Editing a nanobody against a Treponema DUF2442 protein

The target is a DUF2442 domain-containing protein from Treponema, or possibly one domain of it: MIYPTEVQYLHDYELLITFSNGEKRVYDGQDDITQGIFTQLKNKAFFARARIERGTVVWNDELDIAPEALYAESVLCTE

The binder starts as this nanobody: QVKLEESGGGLVQAGGSLRLSCAASERTDNIKAMAWFRQAPGAEREFVAVIKWIRDITYYADSVKGRFTISRDNAKVTVYLQMNNLKREDTAVYFCAVMVLRESGGSIRYRAYWGQGTQVTVSS

Co-folded model of the target and the binder:
């Protein structure tokens, strides 16, 4: 089962995520900030607080993204 | 709860084509993305393709790139997977997933929901 193990804020609404299979991927959250409760993440200082909690990327008790979505919607970072 | 129904699987000769379909319940008006995964016997489920709902951005696993195309029908919450030049390695149960904003336990979260799967078998 692939799940995130580390997350780092890059810039704008982009996160660098390390997954349990060793891959590093860039997740673009630009679409997320336009939808529902996720509009709170328009504040980049808040967006940058992304962390690993409960086996996934979390901003608070109400805002997280399923591990499968993080993996499927990210792009492998090849340098 | 989101219900997904896959269809279009079957038996096909190597080099052939299949088109999979997956329909989500009409109650899912906060869709972020839909995706296909597959699982061969004895293997872990692996990513195949995704389409992001807002901007139609698509990503593919390297193993299917150039052969498979994901697409959607905006009027119906439906995603398709056109599979061309099929190989024996493509034999698997194909699962549809939908990623949505969903209320759960007094909070709203970005969740993935899965279909029951449809079998694709590629013979030589």

The site is rich in acidic residues, including the target's D31, D32 and E73 in helices and D64 in a strand, with nonpolar patches at I37, F38 and A72. The nanobody's CDR1 and CDR2 loops face the helices, CDR3 runs beside the strand, and framework residues cover the target's Y71 and A72. Numbering is sequential along each chain and follows no antibody scheme.

All structures and binding changes here are computed predictions, not observations. Each design makes one edit to the parent sequence, meaning the best binder so far.

What does I108G do in CDR3? The design is predicted to bind far better and becomes the parent sequence. Isoleucine rests against the target's I37, whereas glycine forms backbone-to-backbone hydrogen bonds with the target's E62 and D64. Removing the side chain probably lets the two backbones approach. Meanwhile, the target's E73 trades a hydrogen bond with the binder's Y110 for a salt bridge with the binder's K32.

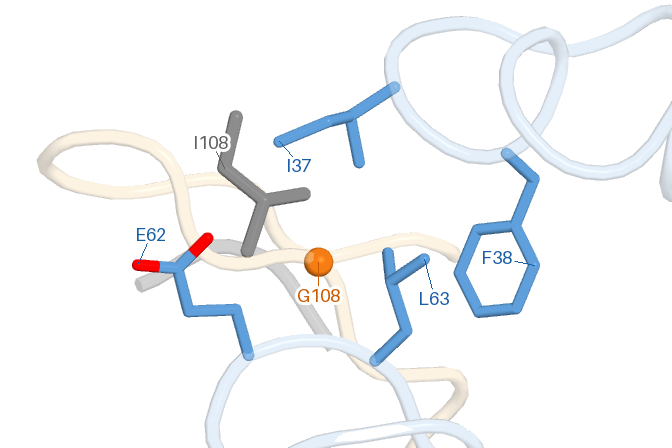
The binder's I108G, with the old side chain in gray, the new residue in orange and target residues I37, F38, E62 and L63 in blue. The close-ups each come from a single predicted structure, whose polar contacts are dashed; some don't hold up in repeat predictions, and the text doesn't count them.

How does I54K fare in CDR2? It is about level by the score, and the parent sequence stays. Isoleucine touches the target's D31 and Q35. Lysine keeps only D31, forming no salt bridge despite its charge, while the binder's Y110 gains a hydrogen bond to Q35.

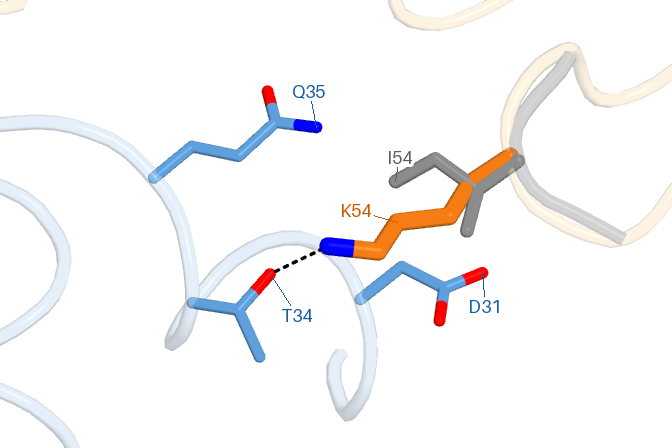
I54K beside target residues D31, T34 and Q35.

What follows when G108A adds a methyl group to CDR3? Predicted binding is worse. Alanine retains both backbone hydrogen bonds and adds contact with the target's I37 and F38, so the contacts alone do not explain the decline. The loop may need a tight fit or backbone shape that glycine accommodates more easily.

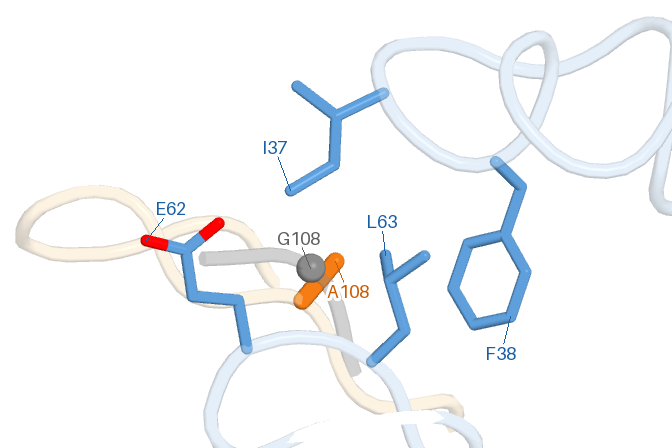
G108A near the target's I37, F38, E62 and L63.

What is the effect of R55A in CDR2? This design is far inferior by the score. Arginine forms a salt bridge with the target's D31, and alanine makes no lasting contact. The binder's K32 also loses its links to the target's Y27 and E73. A long, positive side chain appears to suit this acidic patch.

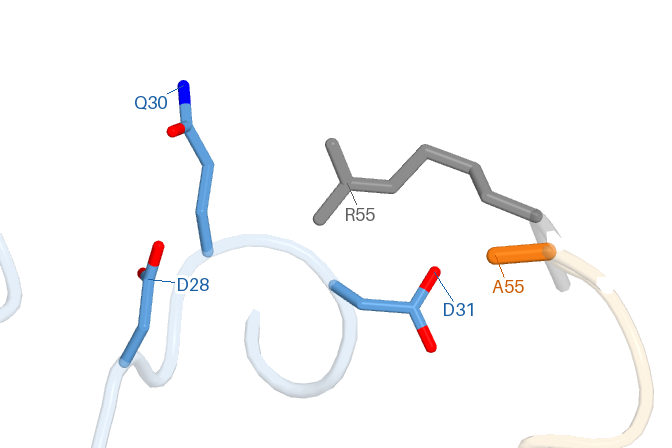
R55A with target residues D28, Q30 and D31.

How does V50I, also in CDR2, compare with the parent sequence? It is predicted to bind far worse. Valine sits against the target's A72, but isoleucine meets E73 instead, and the binder's F47 and Y59 lose their respective contacts with those two residues. One extra carbon seems enough to disturb a closely fitted surface.

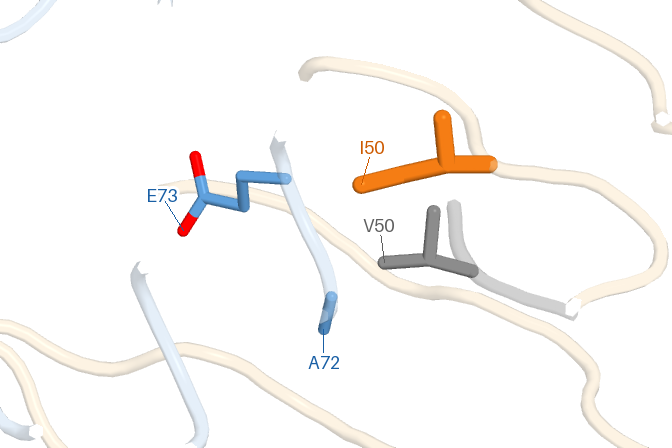
V50I next to the target's A72 and E73.

What comes of A35V in CDR1? Predicted binding is essentially unchanged, and the edit is not kept. Alanine only grazes the target's A72, while valine makes fuller contact. There seems to be room for the larger group, but little reward for filling it.

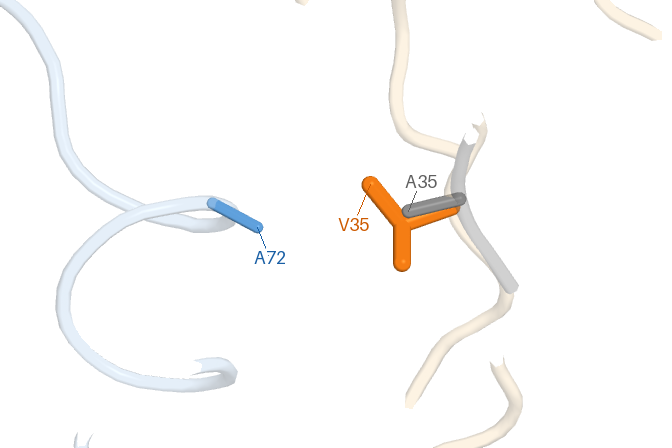
A35V and target residue A72.

What does the polar side chain of G108N bring to CDR3? The design is inferior by the score. Asparagine leans on the target's I37 but forfeits both of glycine's backbone hydrogen bonds, to the target's E62 and D64. The binder's E103 also loses its hold on I37. The side chain probably pushes the loop away from the target's strand.

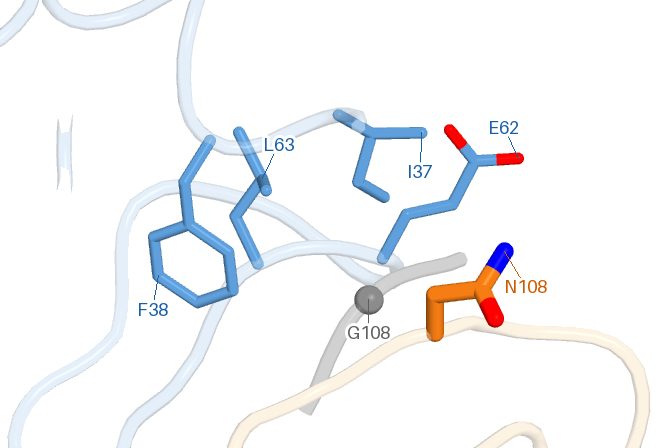
G108N alongside the target's I37, F38, E62 and L63.

What happens when E103W puts an aromatic side chain in CDR3? The result is far inferior by the score. Glutamate lies against the target's I37 and hydrogen-bonds to its backbone. Tryptophan touches the target's G36 and I37 but lacks that bond, suggesting that nonpolar bulk cannot replace a hydrogen-bond acceptor here.

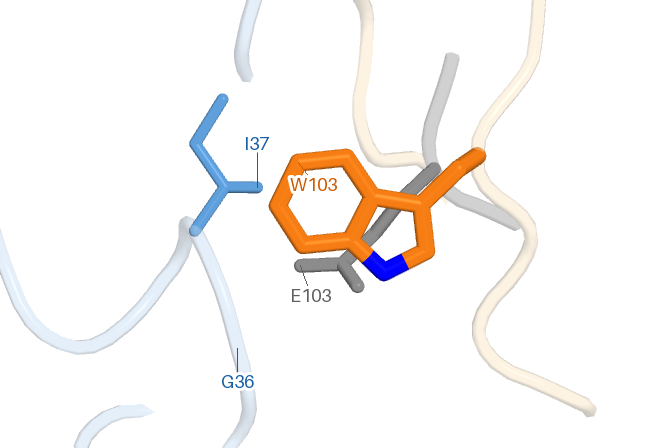
E103W beside the target's G36 and I37.

How does the binder respond to A112D in CDR3? It is predicted to bind far worse. Alanine rests on the target's E68, so aspartate would plausibly bring two negative charges together. The edited binder cannot be placed reliably on the target, which leaves this explanation tentative.

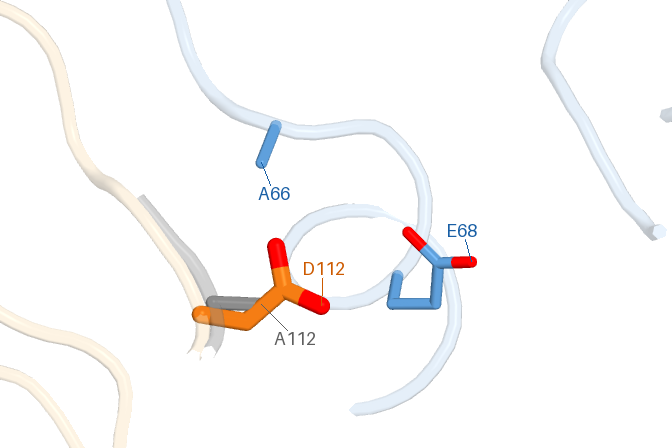
A112D with target residues A66 and E68.

Where does Y110V, in CDR3, leave the design? It is superior by the score and becomes the parent sequence. Valine preserves tyrosine's packing against the target's F38 and I65 and its backbone hydrogen bonds with D64 and A66, giving up only the contact with D32. The binder's S107 also gains a hydrogen bond to the target's E62. Valine favors extended backbones and may fit this strand pairing more comfortably.

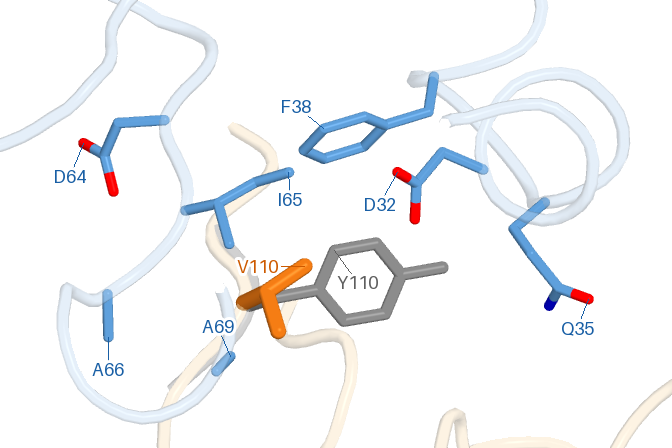
Y110V among the target's D32, Q35, F38, D64, I65, A66 and A69.

What does V50P do in CDR2? The design is predicted to bind worse. Proline still touches the target's A72, and the binder's Y59 even gains hydrogen bonds to the target backbone at A72 and S74. These contacts do not account for the loss; proline may strain the nanobody's own strand.

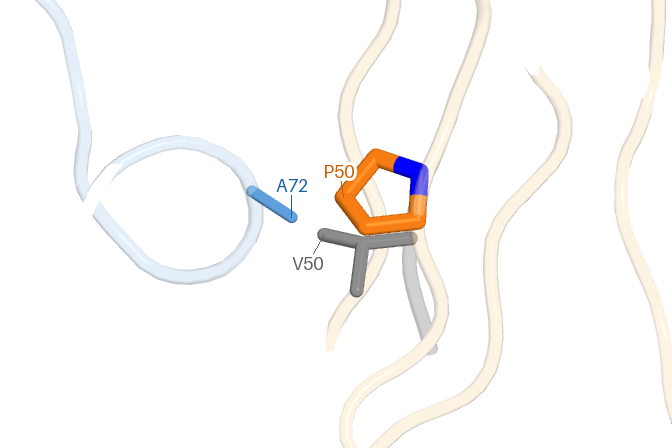
V50P next to target residue A72.

How does CDR3 take G108L? By the score, it is far inferior to the parent sequence. Leucine reaches the target's I37 and keeps glycine's backbone bond to E62, but loses the one to D64. The binder's E103 and S107 lose hydrogen bonds too, as though the added bulk displaces the surrounding loop.

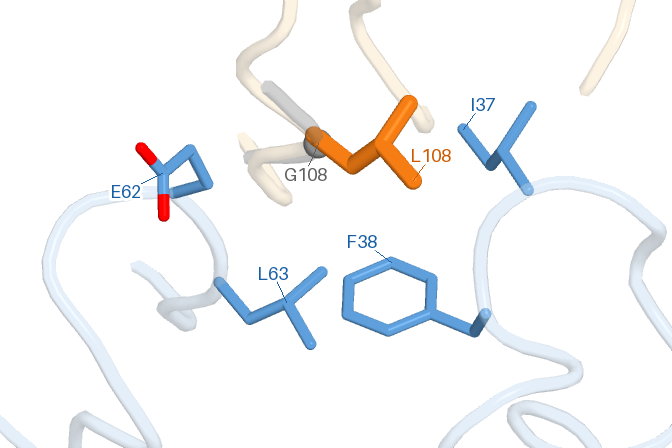
G108L with the target's I37, F38, E62 and L63.

What results from R109P, one position along? Predicted binding is far worse. Arginine makes a salt bridge with the target's D64 and a hydrogen bond to the backbone of D61, while proline merely touches D64. The binder's E103 and S107 also lose their hydrogen bonds. The cost could come from proline's rigid ring reshaping the loop, and need not reflect the missing charge.

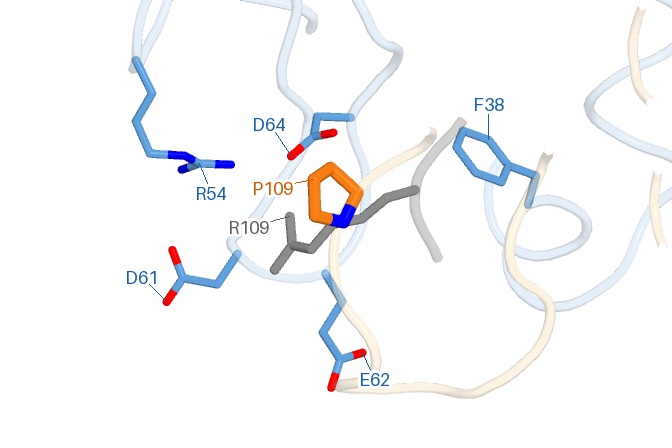
R109P near target residues F38, R54, D61, E62 and D64.

What changes when A33S adds a hydroxyl group to CDR1? The design is predicted to bind better and is carried forward as the parent sequence. Serine keeps alanine's contact with the target's E73 and adds a hydrogen bond to it, and the binder's K32 gains packing there. A small donor seems well matched to this carboxylate.

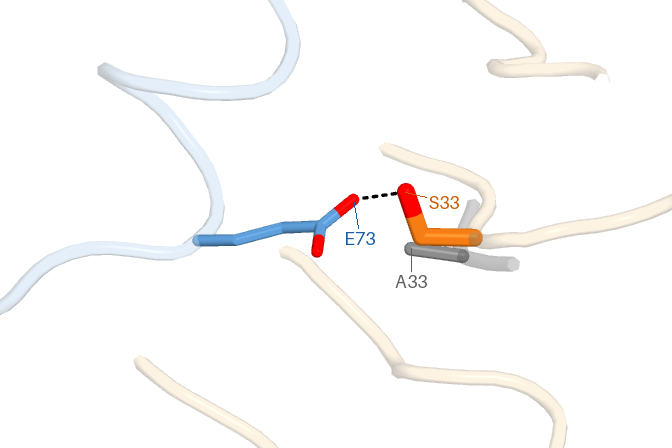
A33S beside the target's E73.

How does S107E fare in CDR3? It roughly ties with the parent sequence by the score, so serine stays. Both residues lie against the target's E62. The added negative charge carries no evident penalty, perhaps because it can point toward solvent.

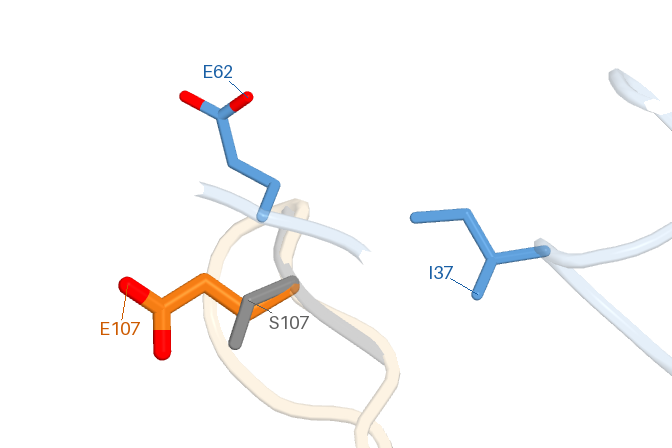
S107E with target residues I37 and E62.

What is the outcome of S33Y in CDR1? The design is far inferior by the score. Serine hydrogen-bonds to the target's E73, but with tyrosine no dependable arrangement of the complex emerges, so its contacts are unknown. The ring may simply be too large for the space.

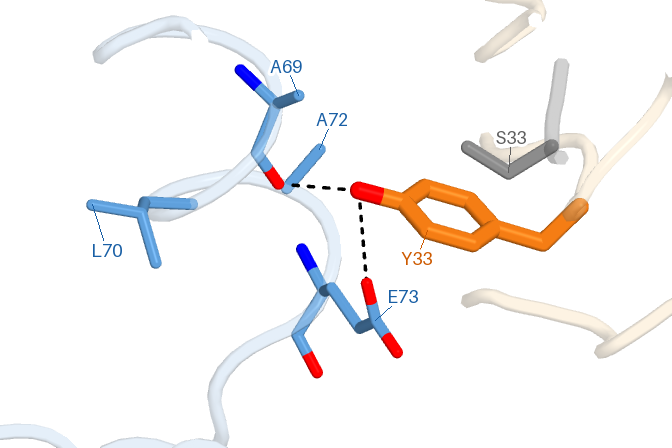
S33Y near the target's A69, L70, A72 and E73.

And what of S33L at the same position? It is predicted to bind far worse than the parent sequence. Leucine touches the target's E73 but cannot supply serine's hydrogen bond. The binder's K32 and K52 stop packing against E73, and K32 loses its bond to the target's Y27, which suggests crowding.

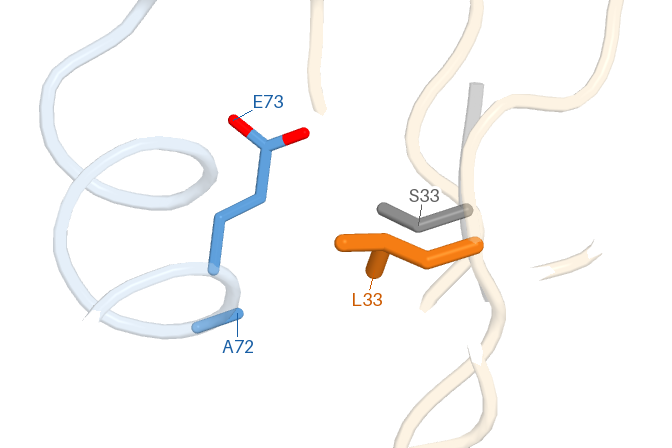
S33L alongside target residues A72 and E73.

What does R109N do in CDR3? Predicted binding stays about the same, and the parent sequence is retained. Asparagine only brushes the target's F38 and D64. It gives up arginine's salt bridge to the target's D64 and hydrogen bond to D61, but also removes a positive charge near the target's R54, so the effects may cancel. This points to proline itself as the likely problem in R109P.

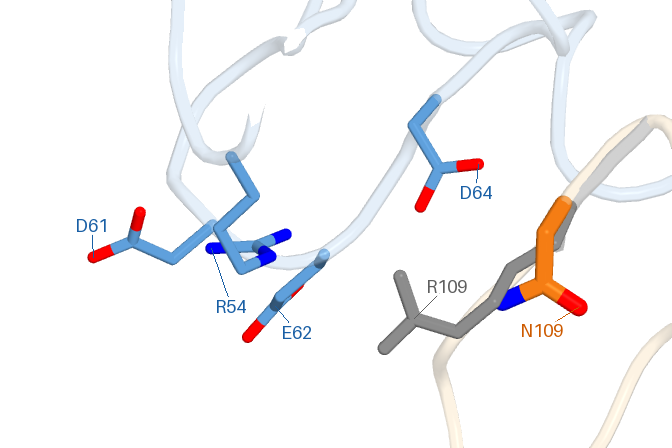
R109N with target residues R54, D61, E62 and D64.

The best design overall carries I108G, Y110V and A33S. It is predicted to bind far better than the starting nanobody, and its interface is modelled with confidence. Its sequence is: QVKLEESGGGLVQAGGSLRLSCAASERTDNIKSMAWFRQAPGAEREFVAVIKWIRDITYYADSVKGRFTISRDNAKVTVYLQMNNLKREDTAVYFCAVMVLRESGGSGRVRAYWGQGTQVTVSS

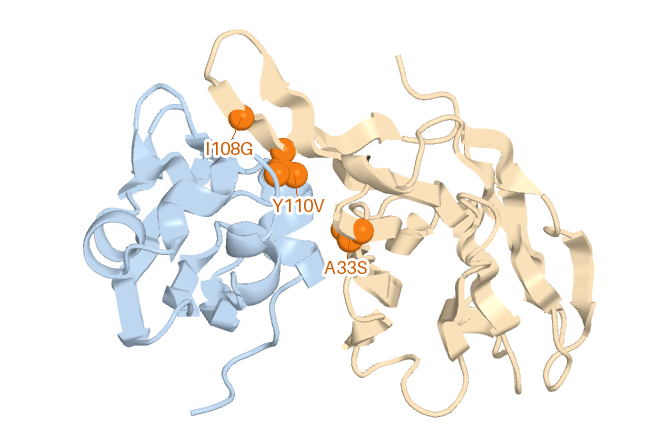
The whole final complex, with the target in pale blue, the binder in pale orange and the side chains that differ from the start as orange spheres.

Against this target, the predictions favor a CDR3 whose backbone pairs with the target's E62, D64 and A66. Glycine is the best residue tried at binder position 108, where even alanine carries a cost, and valine at 110 keeps the pairing while covering the target's F38 and I65. Along the helices, they favor a small hydrogen-bond donor at binder position 33 facing the target's E73, valine at 50 against the target's A72, and arginine at 55 beside the target's D31. Glutamate at binder position 103 supplies an acceptor for the backbone of the target's I37.

Binder positions 35, 54 and 107 tolerate the edits tried without a predicted gain, and 109 accepts asparagine. The predictions argue against bulky side chains at binder positions 33 and 108, isoleucine at 50, alanine at 55, tryptophan at 103, proline at 50 or 109, and aspartate at 112 next to the target's E68.